Scientist: A tryptophan stands out in a loop near the end of our target, a LysR family transcriptional regulator from Gammaproteobacteria. The binder is a 79-residue minibinder.

The target's sequence: MRFSLEQLQVFVAAVQAGSFSAAARRLGRTQSTVSAAISNLEADLGVELFDRSSRVPALTAAGHKLLLRAEGILERCYALEGSADSLAEQAEPSLTLAIEVPYGSLIPALKAFDEAFPFVDLLIRHPVHGDVSEMVHKGEADLGSLFPSRVTRRRWPSSSWAS

The starting design: DDDDDELFEEIIAAPQDLLAEFERSGKNSRRARPAADLFRIIYDRYTRRYERGEGSVEDALTIAILFQLIFLFFRLKRR

Predicted starting complex, target first:
């Protein structure tokens, strides 16, 4: 393998933090260690991920494409860790959604959740005689009303999703 | 469309708070760490789309639904 998972983590952290020095603080490392890890990754892959012609390094076109690949790899690594934890606990966690709303905005969210948490059983239920809030209140679903009726200024305490 | 931008910002504000809470938890918990790392990756993917002018209210709803699923999974199933 011409790269390490640590190098990908440093690369993604640098993008997330917006600078090498900010990534270094987040990772508990020096800026020079972060910069060296990224330079070594670039040399090993044979492409430049960051353009250093300006004071703040910017992602190159290759950097943008390989960022998507690096995030995908790390996502799979984290899913492996979650699966291992599930097996170690001998638990098959599940999450039940009560749905009244059309699937338009829901489907992309479910796909993203399933890709990130393939070890979780995601169950969908529809209310028959009550509404979504009643199903959640009765413990028939874990989540029902995915948004408050008013979004402006509203906080999301954990219980608001149950109502 | 100004209404759409305002709505997007309000929808995404709560996920920012949840992400900060998950990142704090992930640093101190082997069980919470995978969720915090995944949350950060997914959050950054969608917010980068918005910053490039590719975002929409539907993207904000997708993000918010996803973050609620992640949050509830770890809050309710964290035993």
């Amino acid at each position: 393998m011409r790269f390490s998972l640590e190098q990908l983590q440093v690369f993604v952290a640098a993008v997330q933090a917006g600078s090498f020095s900010a990534a270094a603080r987040r990772l508990g490392r020096t800026q020079s260690t972060v910069s060296a890890a990224i330079s070594n990754l670039e040399a090993d892959l044979g492409v430049e991920l960051f353009d250093r012609s300006s004071r703040v390094p910017a992602l190159t076109a290759a950097g943008h494409k390989l960022l998507l690949r690096a995030e995908g790899i790390l996502e799979r690594c984290y899913a492996l860790e979650g699966s291992a934890d599930s097996l170690a606990e001998q638990a098959e966690p599940s999450l039940t959604l009560a749905i009244e709303v059309p699937y338009g905005s829901l489907i992309p969210a479910l796909k993203a959740f399933d890709e990130a948490f393939p070890f979780v059983d995601l169950l969908i239920r529809h209310p028959v005689h009550g509404d979504v809030s009643e199903m959640v209140h009765k413990g028939e679903a874990d989540l029902g009303s995915l948004f408050p009726s008013r979004v402006t200024r509203r906080r999301w305490p954990s219980s608001s999703w149950a109502s | 469309d100004d209404d759409d931008d305002e709505l997007f910002e309000e929808i995404i504000a709560a996920p920012q708070d949840l992400l900060a809470e998950f990142e704090r938890s992930g640093k101190n918990s082997r069980r919470a760490r995978p969720a915090a790392d995944l949350f950060r990756i997914i959050y950054d993917r969608y917010t980068r789309r918005y910053e490039r002018g590719e975002g929409s209210v539907e993207d904000a709803l997708t993000i918010a639904i996803l973050f609620q699923l992640i949050f509830l999974f770890f809050r309710l199933k964290r035993r």

How do they meet?

Colleague: Every structure and outcome here is a model's prediction, plausible but untested by experiment. Binder helix 1 rests against that tryptophan, target Trp156. Helix 2 runs past target Tyr78 and forms salt bridges with nearby acidic residues, while helix 3 lies on a hydrophobic surface including target Leu97, Phe113 and Phe117.

Scientist: What does p.Leu69Ile do in the binder's helix 3?

Colleague: It scores above the start and becomes the working design. Leucine touches target Leu95, Leu97, Phe113 and Leu143, whereas isoleucine keeps only Leu97 and Phe113. With fewer contacts, the gain may reflect a better-fitting shape.

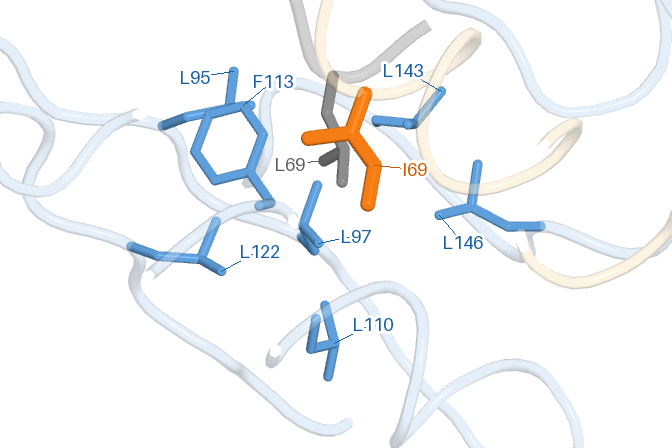
Binder p.Leu69Ile near target Leu97 and Phe113, with the old side chain gray, the new one orange and target residues blue. Each close-up shows one of several predicted models, with close polar atoms joined by dashes; the text goes by what most predictions agree on, which may be fewer bonds.

Scientist: And p.Glu58Pro, in the loop before helix 3, with p.Leu72Ala in that helix?

Colleague: The modelled interaction gets stronger, so both are kept. Glu58 only grazes target Ser105, and proline makes no lasting contact. Ala72 retains target Leu95 and Leu143 but leaves Asp142. A stiffer loop or less crowding could help, though the effects can't be separated.

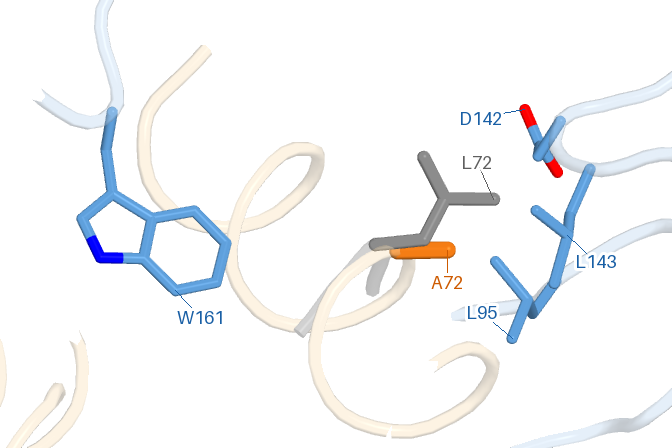
Binder p.Leu72Ala beside target Leu95, Asp142 and Leu143.

Scientist: How does p.Gln68Val fare, also in helix 3?

Colleague: It is inferior by the score and is dropped. Glutamine lies against target Phe147 and Trp156, while valine meets Leu143 and Trp161 instead. A nonpolar side chain that branches close to the backbone may suit this helical position poorly.

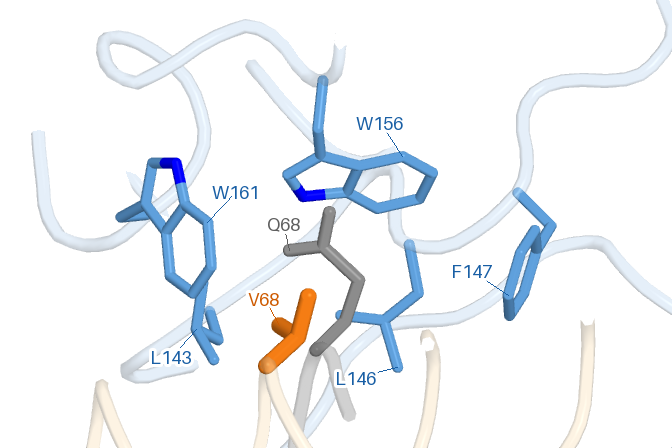
Binder p.Gln68Val among target Leu143, Phe147, Trp156 and Trp161.

Scientist: What about p.Leu18Lys in helix 1?

Colleague: The score hardly moves, and the working design stands. Neither leucine nor lysine holds a contact with the target.

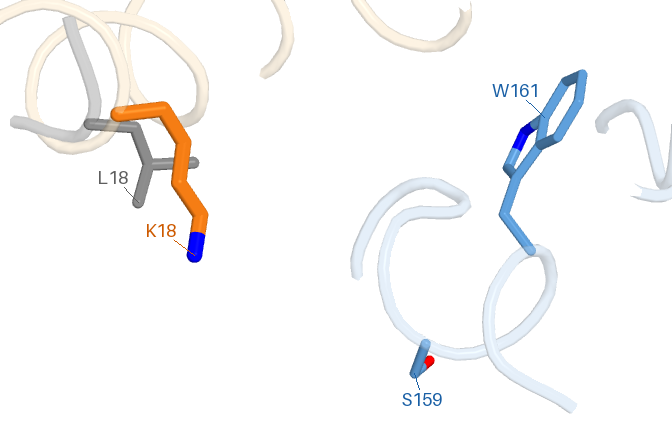
Binder p.Leu18Lys with target Ser159 and Trp161.

Scientist: Suppose position 68 takes p.Gln68Asp.

Colleague: That scores level with the working design, so glutamine stays. Aspartate gives up target Phe147 and Trp156 and merely brushes Leu143 and Leu146. Those aromatic contacts therefore seem dispensable here, and losing them is unlikely to explain valine's result.

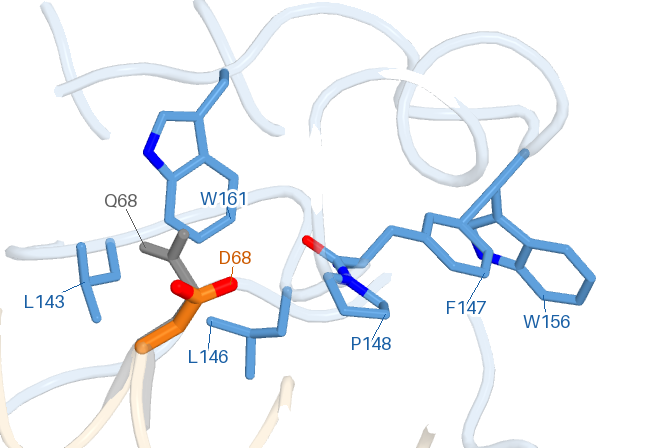
Binder p.Gln68Asp near target Leu143, Leu146, Phe147 and Trp156.

Scientist: Does p.Leu7Thr, in helix 1, make a difference?

Colleague: The calculation is largely indifferent, and leucine remains. Threonine loses leucine's contact with target Val151, which suggests that this hydrophobic touch contributes little.

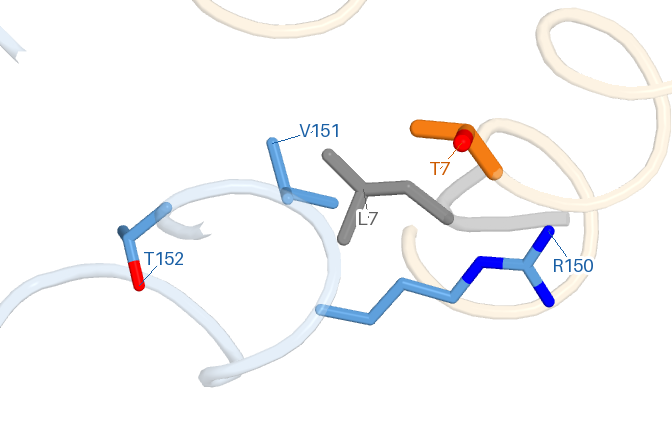
Binder p.Leu7Thr near target Arg150, Val151 and Thr152.

Scientist: What happens with p.Leu76Phe, late in helix 3?

Colleague: Predicted binding is about the same, so it isn't adopted. Leucine meets target Leu95 and Asp142, and phenylalanine only Asp142. A larger nonpolar group apparently has little to offer beside that carboxylate.

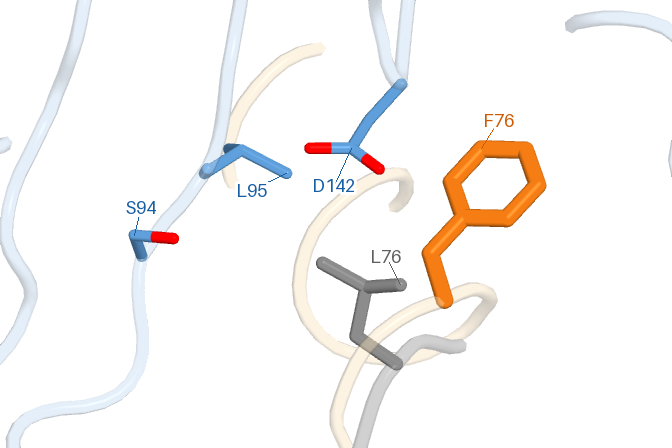
Binder p.Leu76Phe beside target Ser94, Leu95 and Asp142.

Scientist: And p.Phe71Val in the same helix?

Colleague: This variant is expected to be a stronger binder and becomes the working design. Phenylalanine leans on target Trp156 and Trp161, while valine has no steady partner. Elsewhere, binder Leu7 reaches Trp156 and binder Glu23 forms a salt bridge with target Arg26. Removing the ring may let the surfaces settle together better.

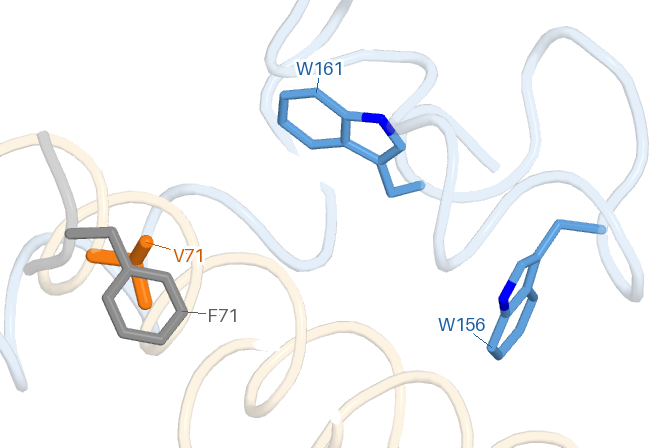
Binder p.Phe71Val with target Trp156 and Trp161.

Scientist: How does p.Leu18Lys do on this background?

Colleague: It scores far below the working design and is discarded. Position 18 still has no stable target contact with either side chain. The new salt bridge to target Arg26 disappears, as does binder Asp59's hydrogen bond to target Ser105, so the effect is presumably indirect.

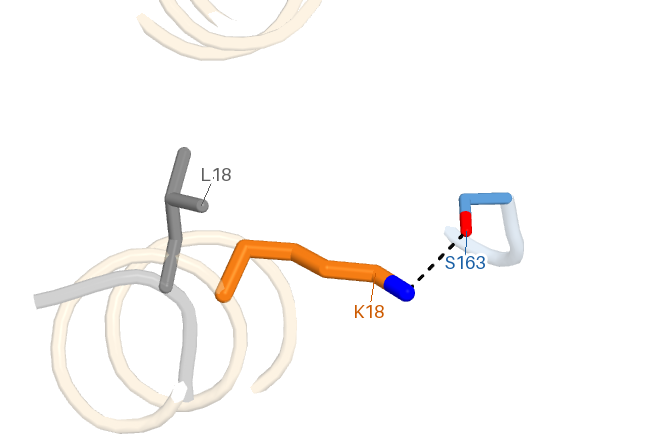
Binder p.Leu18Lys with target Ser163.

Scientist: What of p.Ala60Leu, at the start of helix 3?

Colleague: The calculation favors it, and it carries forward. Alanine sits against target Trp156, yet leucine only skims it, so the local contact doesn't explain the gain. The benefit might come from helix 1, where binder Glu6 now pairs with target Arg150 and binder Glu10 touches target Pro148.

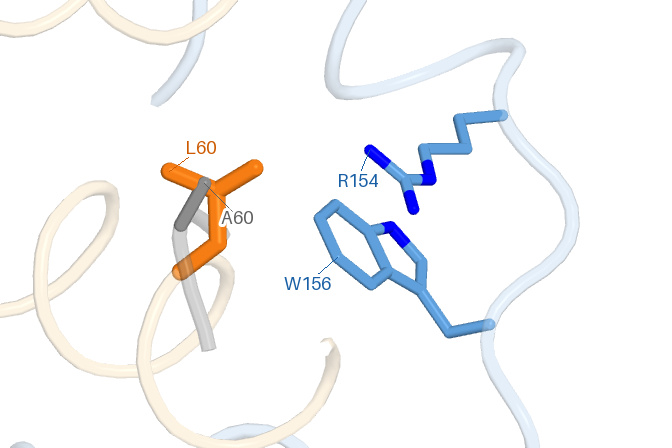
Binder p.Ala60Leu near target Arg154 and Trp156.

Scientist: The next round combines p.Asp37Asn in helix 2 with p.Ala64Tyr and p.Leu76Lys in helix 3. How does it compare?

Colleague: It is superior by the score, and all three join the working design. Asn37 keeps aspartate's contact with target Tyr78. Tyr64 rests on target Leu146 and Trp156, where alanine made only glancing contacts. Lys76 leaves target Leu95 but forms a salt bridge with Asp142 and a hydrogen bond to the Ser94 backbone.

Binder Leu7, Ile11 and Leu61 also gain target Arg155, Trp156 and Ser160, respectively, while the salt bridges to Arg150 go. Added aromatic surface and complementary charge are both plausible benefits, but no substitution can be credited alone.

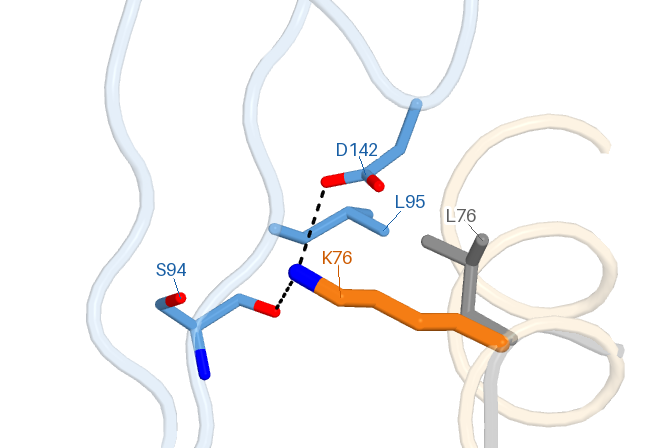
Binder p.Leu76Lys beside target Ser94, Leu95 and Asp142.

Scientist: What does p.Thr62Val do in helix 3?

Colleague: The modelled interaction gets much weaker, so threonine stays. Valine keeps threonine's contacts with target Pro108 and Ala109 and adds Ser105, but those recent gains at Arg155, Trp156 and Ser160 vanish. The two side chains are similar in shape, so the hydroxyl may matter, although no hydrogen bond from it to the target is evident.

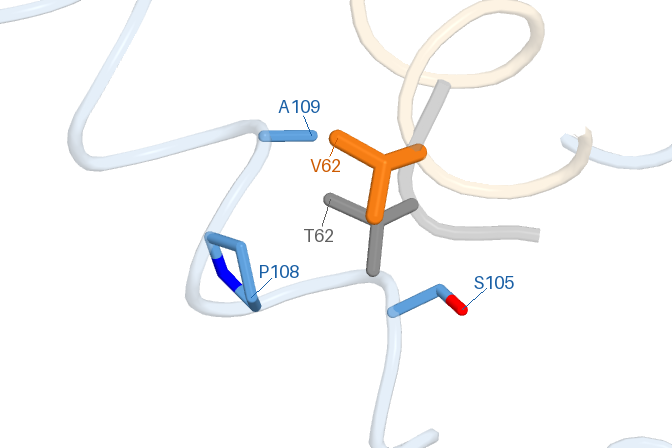
Binder p.Thr62Val against target Ser105, Pro108 and Ala109.

Scientist: And p.Phe39Tyr in helix 2 with p.Lys77Met in helix 3?

Colleague: The pair is heavily disfavored by the calculation and is left out. Either ring at 39 just grazes target Phe117, and neither residue at 77 engages the target consistently. The same contacts at target Arg155, Trp156 and Ser160 are lost, but nothing local accounts for the drop or shows which substitution causes it.

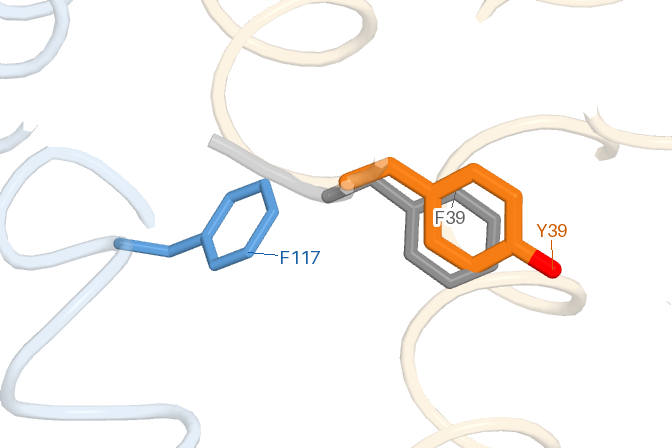
Binder p.Phe39Tyr near target Phe117.

Scientist: How about p.Leu18Lys, p.Arg31Gln and p.Phe67Met, one in each helix?

Colleague: That design is expected to be a far weaker binder, and none is retained. Arg31 has a salt bridge with target Glu89, whereas neutral glutamine only brushes Asp85. Positions 18 and 67 lack lasting target contacts before and after. The lost charge pair could matter, but these substitutions share the result.

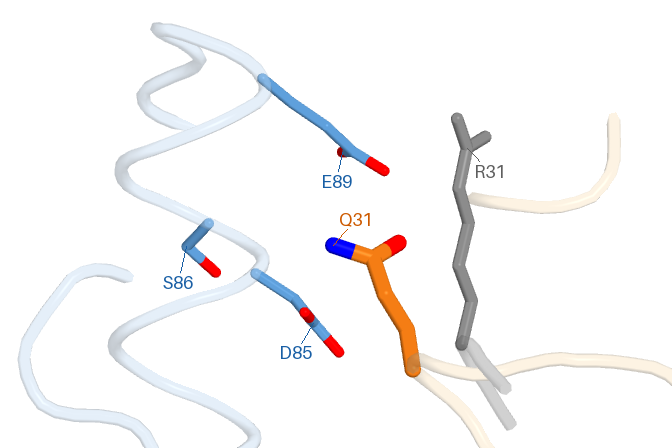
Binder p.Arg31Gln near target Asp85, Ser86 and Glu89.

Scientist: What if p.Leu18Lys is made alone in the current working design?

Colleague: It is greatly inferior by the score, so Leu18 stays. The position remains off the interface, yet binder Leu7 loses target Arg155 and binder Tyr64 loses target Trp156. Perhaps leucine supports the binder's own helix arrangement in a way that matters less in the earlier design. This also means the previous drop can't be pinned on Gln31.

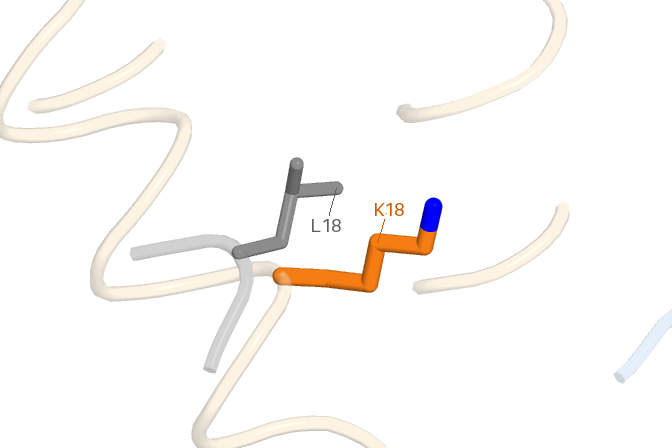
Binder p.Leu18Lys, with no target residue close enough to draw.

Scientist: And p.Arg78Asn, in the binder's tail?

Colleague: The score is essentially unchanged, and arginine stays. Neither side chain settles against the target, and no other contacts shift.

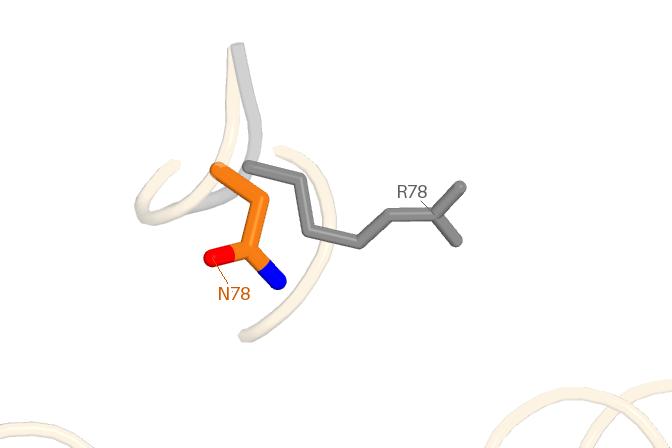
Binder p.Arg78Asn, with no target residue near enough to show.

Scientist: What comes of p.Leu38Gln in helix 2?

Colleague: The modelled interaction is about as strong as before, and leucine is kept. Leucine nestles among target Glu75, Tyr78, Phe117 and Phe119. Glutamine loses Phe119 but adds Ala116, and hydrogen-bonds to the backbones of Glu75 and Ala116, which may compensate for its polarity. Some contacts with target Trp156 and Ser160 also go, so such losses don't always bring a drop.

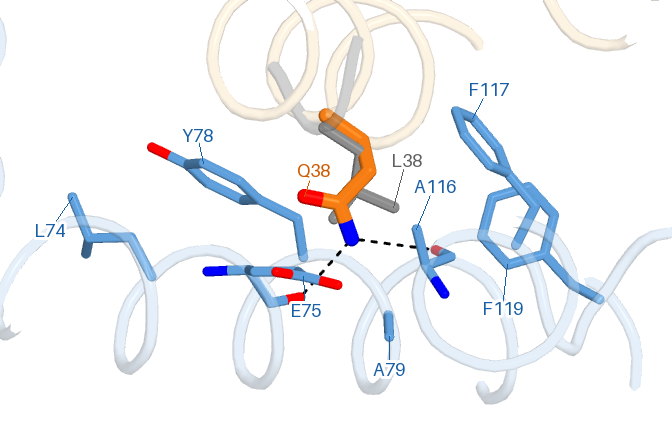
Binder p.Leu38Gln among target Glu75, Tyr78, Ala116, Phe117 and Phe119.

Scientist: And p.Ile70Pro, within helix 3?

Colleague: It scores far below the working design and is rejected. Isoleucine lies against target Phe113 and Phe117, but with proline the model can't place the binder reliably. Proline lacks the backbone amide hydrogen that a helix needs, so it probably distorts this central part of the interface.

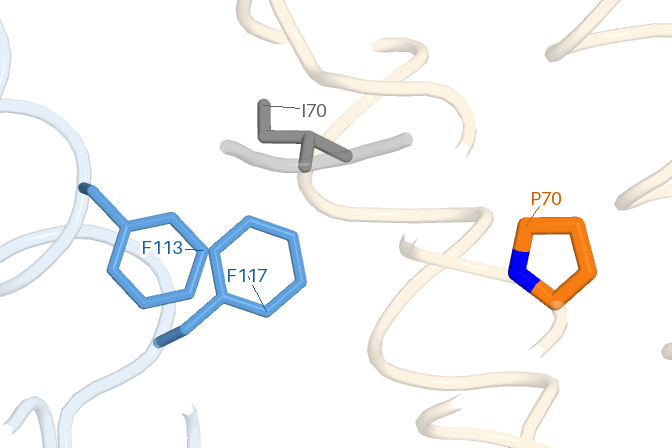
Binder p.Ile70Pro, laid onto the earlier design's pose, beside target Phe113 and Phe117.

Scientist: Which design comes out best overall?

Colleague: The one from round 11, which scores far above the start and has a confidently predicted interface. It carries p.Asp37Asn, p.Glu58Pro, p.Ala60Leu, p.Ala64Tyr, p.Leu69Ile, p.Phe71Val, p.Leu72Ala and p.Leu76Lys.

Its sequence: DDDDDELFEEIIAAPQDLLAEFERSGKNSRRARPAANLFRIIYDRYTRRYERGEGSVPDLLTIYILFQIIVAFFRKKRR

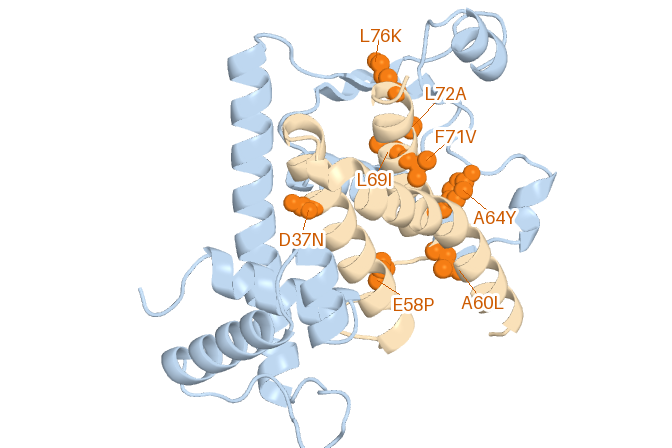
The final complex, with the target pale blue, the binder pale orange and side chains that differ from the start as orange spheres.

Scientist: So what does this target want from a binder?

Colleague: The predictions favor an unbroken helix 3 whose nonpolar Ile65, Leu66, Ile69, Ile70 and Phe73 cover the target's surface around Leu95, Leu97, Ala109, Phe113 and Phe117. Fit seems to count for more than bulk, with isoleucine preferred to leucine at binder position 69 and valine to phenylalanine at 71. Binder Leu7, Ile11, Leu60, Leu61 and Tyr64 gather around target Trp156. Tyr64, the small Ala72 and the positive Lys76 facing target Asp142 are supported only as parts of combinations.

On binder helix 2, position 38 accepts leucine or a hydrogen-bonding glutamine beside target Tyr78, while Arg31, Arg45 and Arg48 offer positive charge to target Glu89, Glu75 and Glu71. The calculations argue against proline at binder position 70, valine at 62 or 68, and tyrosine at 39 together with methionine at 77. In the later designs they also disfavor lysine at 18, even though that position makes no steady contact with the target.